The target is a NUDIX domain-containing protein from the Asgard group.

Target sequence: MKSRRANSLSEEVGQFTFCVAAILENTKGEILLIKRAPDNPPENVWDVVGGAVEQFEDPFEGLKREVEEETGITDFEIVKALDDFHWYQEEPKWDMIGLTFWCKTNTREVILSDEHVKFKWLKPKDALKISNHQIVTSNLKQYIKEKNRLE

Starting binder sequence: MSERESSERLRALFEIVRLFERGPPDEDTVEAALAVLRRFFDPDELELFERVLRRMARLVERRRRRRRRR

This is the structural model for those sequences.
């Protein structure tokens, strides 16, 4: 759907979408990447789990919701905030600011939504090899750095 | 750190994020927000949060300036 302009946005002060994302780590030290479906652009991207926090939504419940919707995983804990990101998209016009969190789960079972076609649990360096999006690559590099610093 | 403790920390952060979405608060409010977050988060996390909050404030200010100039 083409956005002509944010018609009422010229009357509003500052508008952007706040997003949350998770680097999910399993008990084997692997992290989850999910591949976007062809009809869910940007196409062919291996992505981390995440999405927009909805209006009036508890932010923690928003992260939990996105993880559950995209992967079926409901049992995870948040270790810490890991990285920030900014993404501006012209069509549709979106200005997105977000945080990526390091999370741990005790499960390896994944049930994808229609928005994704594949998933992989990968050792961090292998995940870095298949990453094909700048923000995801940055998140992975920060994860590897932080994991090494704490171990 | 327990899931409950992690959830409480994130709630504090996101309430502050929501405040900044409405418009940049003055410097005293920014400092008060960071002081609250300092009680819950380590220094490298605070650095990330400060960058996010300042980016939000900059976007809000740029949109206000564009409206006034046009």

All structures and binding effects here are computed rather than measured, so they may be mistaken.

In the starting binder, E45 touches target K80 and hydrogen-bonds to the A81 backbone, M56 rests on target F16, F18 and I97, and R63 meets target G14. Good or bad for predicted binding: E45->Q, M56->A and R63->A? Bad. The mutant has no reliable placement on the target. Alanine may leave a hole where methionine covered three hydrophobic residues, though the edits cannot be separated.

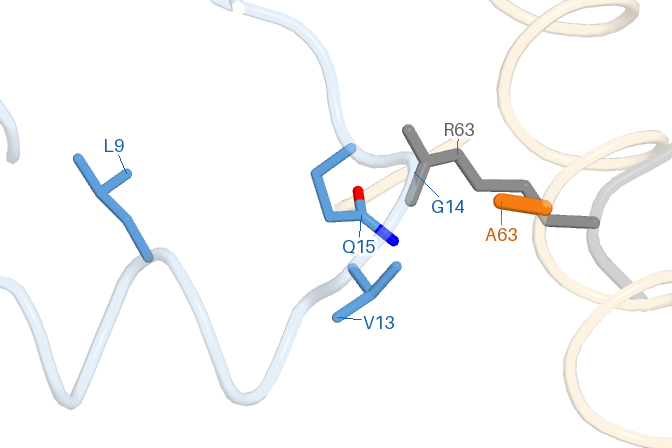
R63->A near target V13, G14 and Q15, with the old side chain gray, the new one orange and target residues blue. Only one of the repeated predictions is pictured each time, with dashes for its possible hydrogen bonds; a bond that most other predictions lack is treated as absent in the text.

Binder A33 has no lasting target contact, while L48, in the third helix, lies against target A81, L82 and D83. Is the mutant with A33->S and L48->H predicted to bind worse than the working design, still the starting sequence? Yes, worse. Its position is uncertain, perhaps because polar histidine fits this strand less well than leucine.

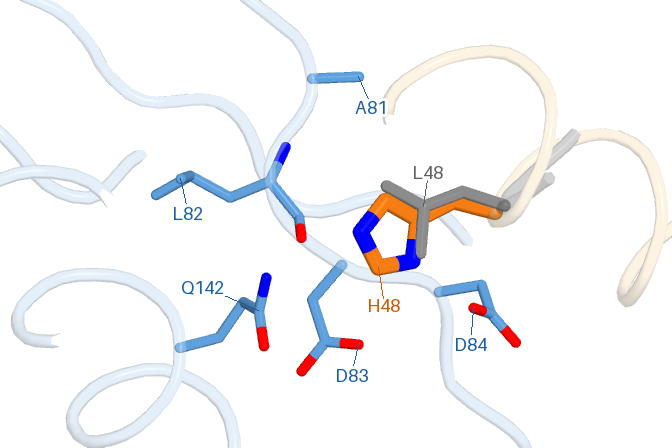
L48->H beside target A81, L82, D83 and D84.

In the first helix, binder E3 grazes target F60 and S7 sits against it. Do E3->D and S7->R, together with L48->H, weaken or strengthen the modelled association? They weaken it. No convincing complex emerges, and the repeated histidine is a suspect.

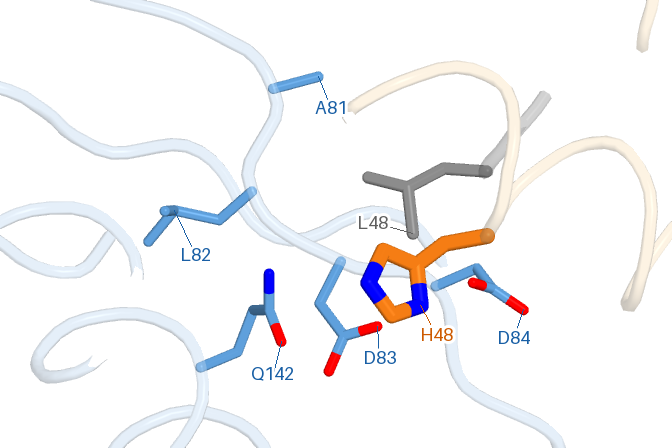
L48->H with target A81 through D84 and Q142.

Binder L48 contacts target A81 through D83, and R63 contacts target G14. Good or bad for computed binding: L48->H with R63->A? Bad, again without a dependable pose. Both edits have appeared in other weakened mutants, so either could be responsible.

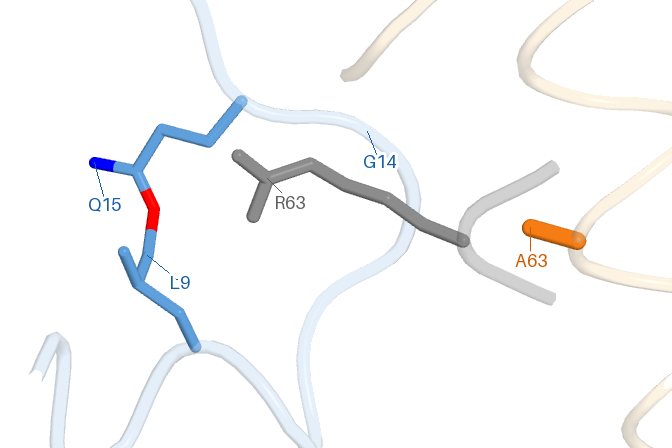
R63->A near target L9, G14 and Q15, with the mutant overlaid on the earlier design's pose.

Binder M1 only brushes target E77, S7 touches target F60, and R55 forms a salt bridge with target D84 while lying on H86 and I97. Is the mutant with M1->W, S7->R and R55->T predicted to bind worse? No, it's far better, and all three edits enter the working design.

W1 lies along target I78, V79 and K80, hydrogen-bonding to the backbones of I78 and V79. Binder R7 keeps target F60 and gains a salt bridge to E61, despite the like charge of nearby K64. Binder T55 gives up its predecessor's salt bridge but retains target H86 and I97. The large indole plausibly anchors a loose terminus to the strand, though the credit belongs to the trio.

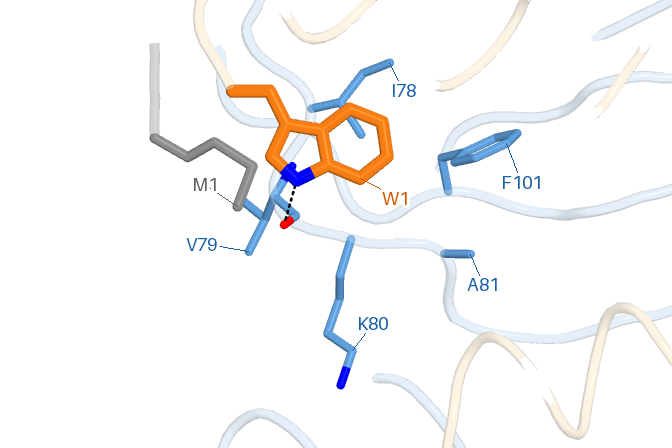
M1->W beside target I78, V79, K80 and A81.

Binder S6 now touches target F60, V17 touches target F18, and L48 remains on target A81 through D83. Do S6->R, V17->A and L48->Y weaken or strengthen the predicted association? They weaken it greatly, leaving no trustworthy pose. Alanine offers less hydrophobic surface, and tyrosine may be too bulky for leucine's place.

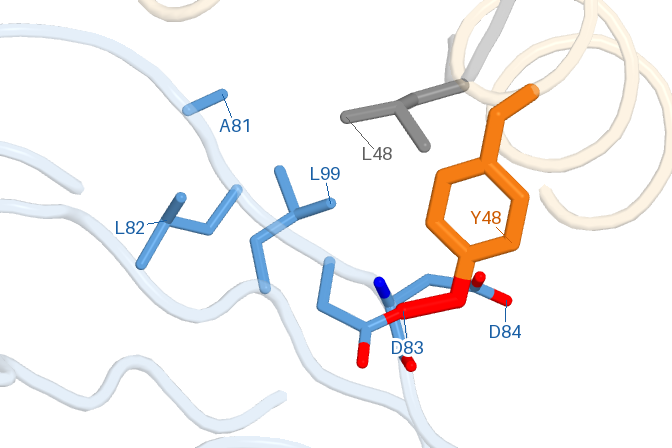
L48->Y beside target A81 through D84 and L99.

Binder L10 nestles against target P59, F60 and F101, V52 against target F18, D84 and L99, and T55 against target H86 and I97. Good or bad for modelled binding: L10->A, V52->I and T55->V? Very bad. The binder cannot be placed with confidence. Two edits are conservative, so stripping leucine from an aromatic patch seems the likeliest cause.

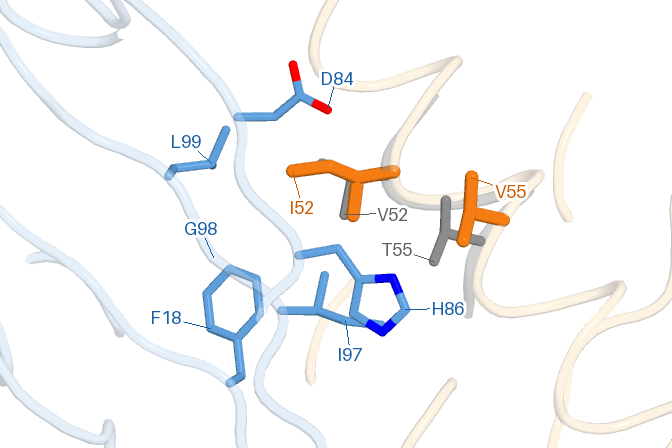
V52->I and T55->V near target F18, D84, H86, I97 and L99.

Binder W1 holds target I78 through K80, and S6 touches target F60. Is the mutant with W1->M and S6->M expected to bind worse than the working design? Yes, much worse. M6 reaches target F60 and I78, but M1 makes no stable contact, and binder L10 loses target P59. This supports the idea that tryptophan holds the terminus in place.

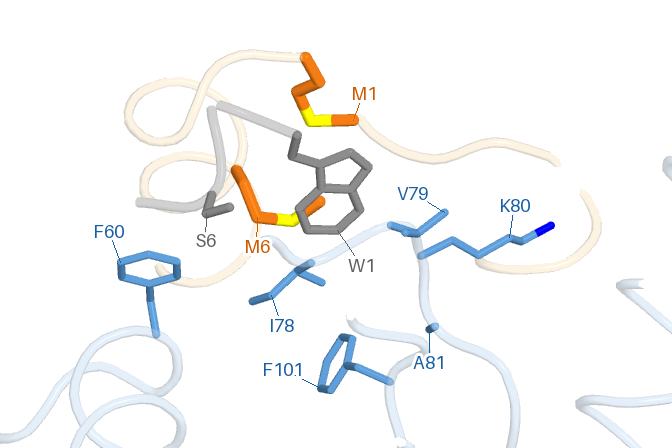
W1->M and S6->M near target F60, I78, V79 and K80.

Binder L10 sits on target P59, F60 and F101, R18 hydrogen-bonds to the backbone of target E57, and F49 covers target A81 and L99. Do L10->F, R18->S and F49->W weaken or strengthen the computed association? They weaken it sharply, and the pose becomes uncertain. Enlarging two already packed side chains may overcrowd the interface.

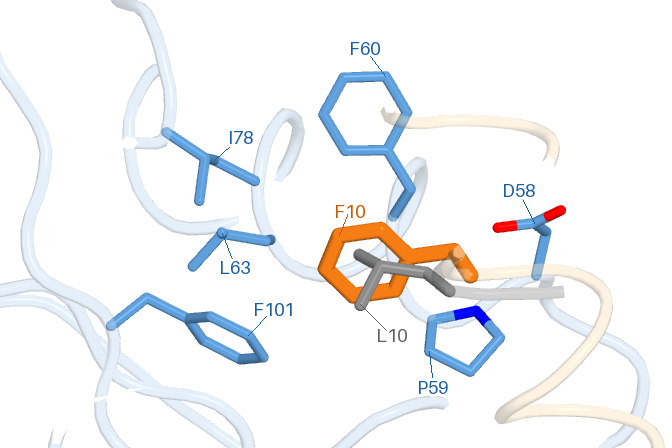
L10->F near target P59, F60, I78 and F101.

Binder E21 leans on target F16, and F49 on target A81 and L99. Good or bad for predicted binding: E21->K and F49->R? Very bad, with no credible placement. Arginine puts a charge against nonpolar side chains, which is probably costly, though the charge reversal at 21 may contribute.

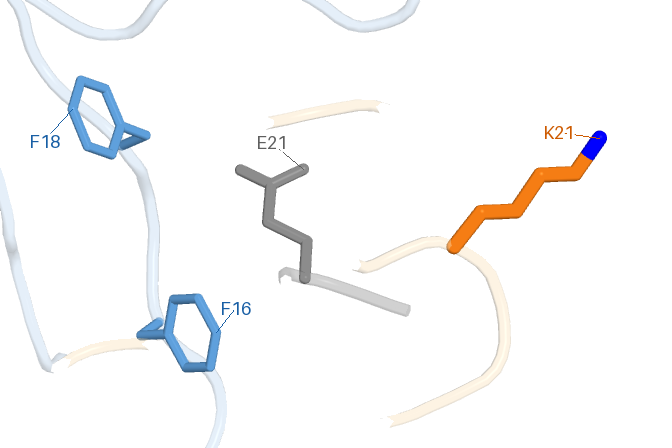
E21->K near target F16 and F18, with the mutant overlaid on the earlier design's pose.

Binder S6 touches target F60, F14 spans target F18, V20, V53 and P59, and D44 forms a salt bridge with target R149. Is the mutant with S6->F, F14->V and D44->Q predicted to bind worse? Yes, far worse. F6 finds target I78 and F101, and Q44 trades the salt bridge for hydrogen bonds to target K80 and the L82 backbone. V14, however, reaches only target P59, which suggests that the new contacts cannot repay the lost ring and ion pair.

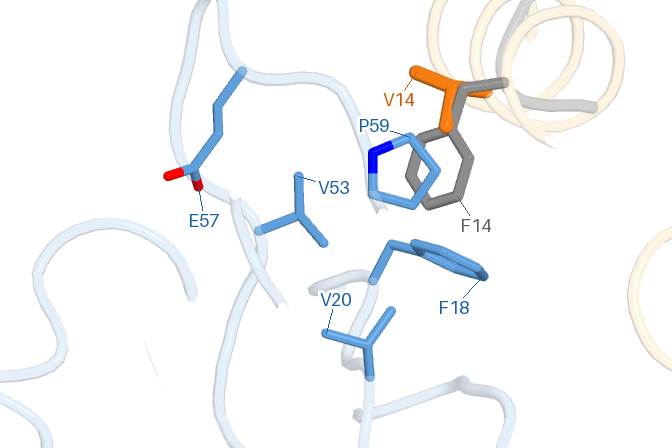
F14->V near target F18, V20, V53 and P59.

Binder W1 and L48 contact neighboring stretches of the target, I78 through K80 and A81 through D83. Do W1->M and L48->P weaken or strengthen the modelled association? They weaken it severely, and no firm pose remains. Besides the missing indole, proline probably distorts the third helix because it lacks a backbone NH.

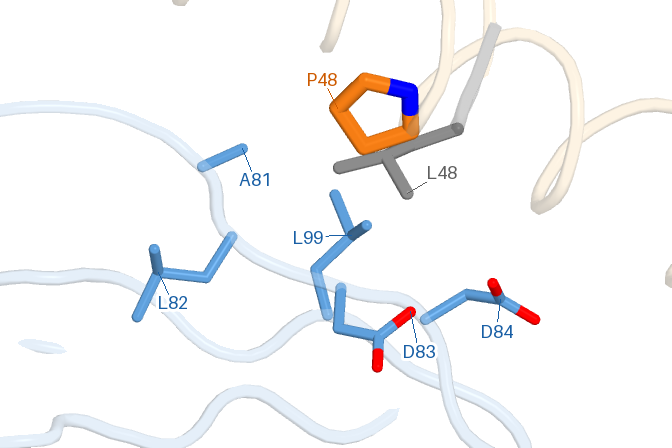
L48->P beside target A81 through D84 and L99.

Binder L48 lies on target A81 through D83, R51 pairs with target D84, and R66 touches target V13 and hydrogen-bonds to its backbone. Good or bad for computed binding: L48->H, R51->M and R66->Q? Very bad. The complex is poorly defined. Methionine cannot supply the salt bridge, which may compound the effect of histidine.

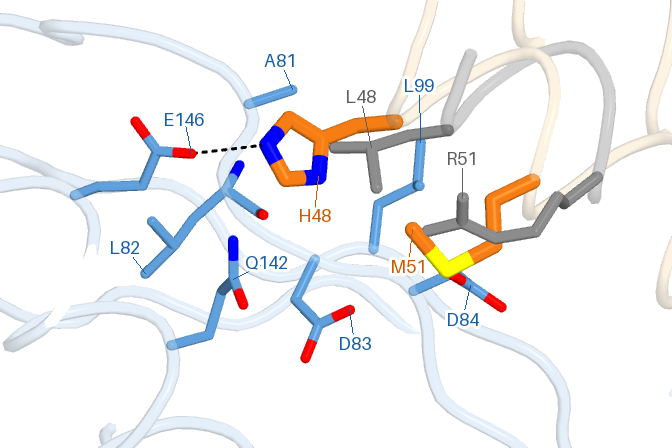
L48->H and R51->M near target A81 through D84.

Binder E3 touches target F60 and pairs with K64, close to the like-charged E61. Binder E45 rests on target K80 and A81, hydrogen-bonding to the latter's backbone. Is the mutant with E3->D and E45->P expected to bind worse? Yes, much worse, and its placement is unreliable. Proline cannot reproduce glutamate's hydrogen bond and may also disturb the helix.

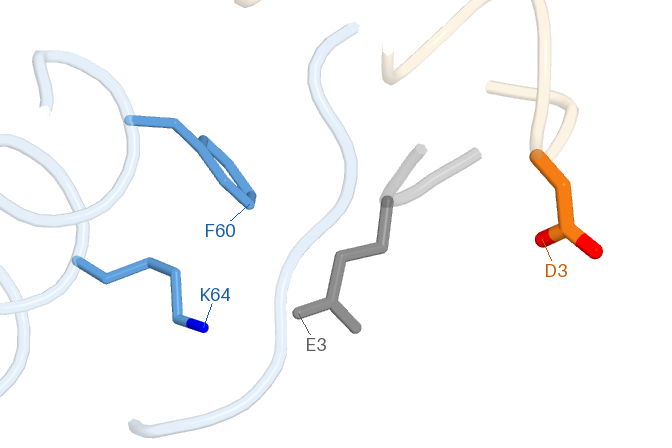
E3->D near target F60 and K64, with the mutant overlaid on the earlier design's pose.

Binder E3 sits by target F60, E61 and K64, and F14 bridges target F18, V20, V53 and P59. Do E3->N and F14->L weaken or strengthen the predicted association? They weaken it. N3 keeps target F60 without the salt bridge, and L14 keeps only target P59. Like valine, leucine appears too small to span this patch.

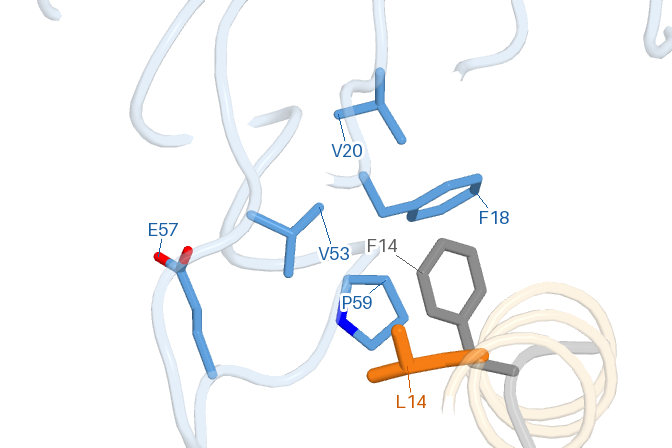
F14->L near target F18, V20, V53 and P59.

Binder F14 covers that hydrophobic patch, while L48 meets target A81 through D83. Good or bad for modelled binding: F14->L with L48->F? Very bad, and this time no pose is convincing. A ring at 48 apparently cannot make up for one removed at 14, and it may fit poorly itself.

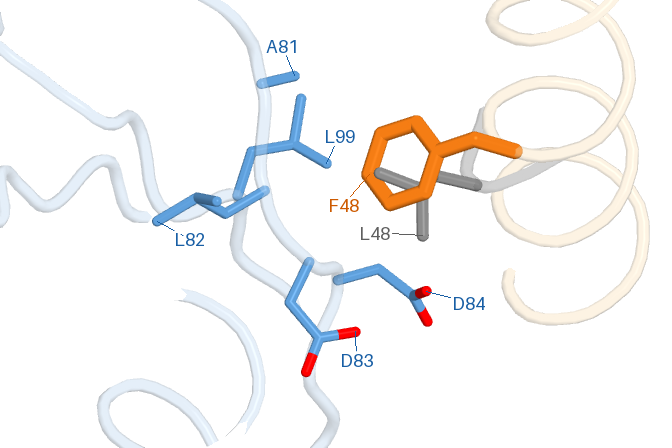
L48->F beside target A81 through D84 and L99.

Binder E3 touches target F60 between an attraction to K64 and a repulsion from E61, and V17 touches target F18. Is the mutant with E3->L and V17->L predicted to bind worse? No, it's better, and both edits join the working design.

Each leucine keeps its aromatic partner, and binder F14 gains target L99. The salt bridge to target K64 disappears, along with the repulsion. Leucine favors helices and offers nonpolar surface to these phenylalanines, which may explain the gain, although neither edit is tested alone.

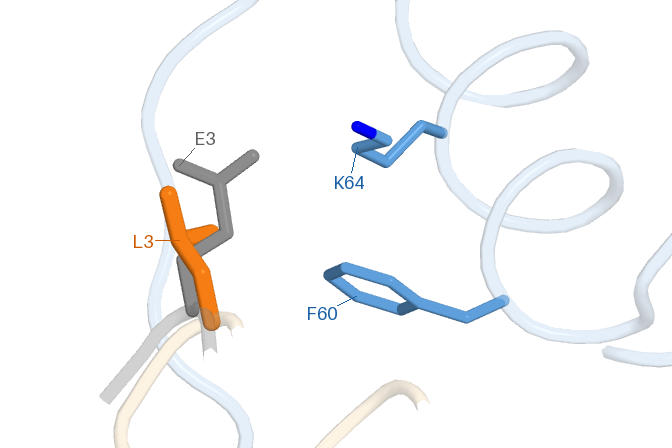
E3->L near target F60 and K64.

Binder L10 rests on target P59, F60 and F101, R11 skims target P59, and L48 now meets target A81, D83 and D84. Do L10->Y, R11->P and L48->Q weaken or strengthen the computed association? They weaken it greatly, leaving the pose in doubt. Proline probably disrupts the first helix, while two packed leucines give way to more polar residues.

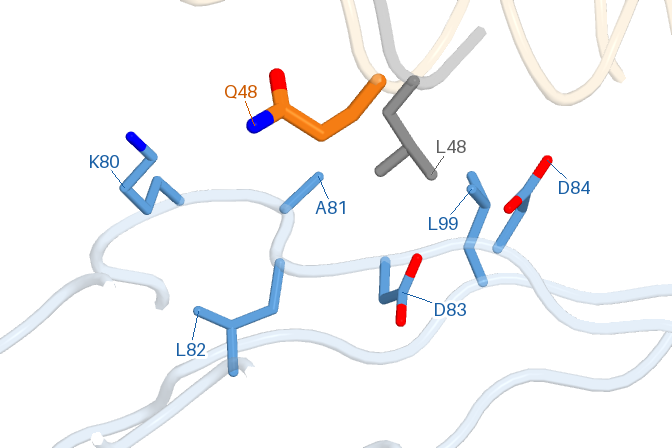
L48->Q beside target K80 through D84 and L99.

The best design overall carries M1->W, E3->L, S7->R, V17->L and R55->T. It is predicted to bind far better than the start, with a confidently modelled interface.

Final binder sequence: WSLRESRERLRALFEILRLFERGPPDEDTVEAALAVLRRFFDPDELELFERVLRTMARLVERRRRRRRRR

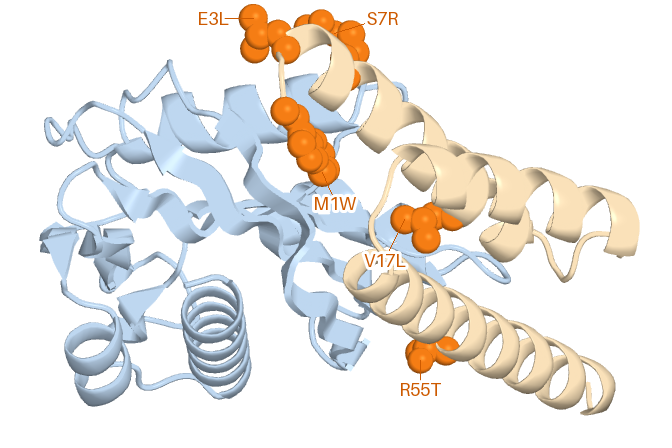
The whole final complex, with the target pale blue, the binder pale orange and side chains that differ from the start as orange spheres.

What does this target want? The predictions favor tryptophan at binder position 1, along target I78 through K80, and a hydrophobic first helix: leucines at 3 and 10 against target F60, phenylalanine at 14 across target F18, V20 and P59, and leucine at 17 on target F18. In the third helix, they favor L48 and F49 over target A81, and M56 against target F16, F18 and I97. Around this core, the best design pairs R7, R51 and R63 with target E61, D84 and D95, pairs D42 and D44 with target K80, and hydrogen-bonds E45 to the target A81 backbone.

The predictions argue against prolines in the contacting helices, smaller side chains at 1 or 14, and replacing L10, L48 or F49 with any of the residues tried. Since every mutant combines edits, these preferences remain inferences about individual positions.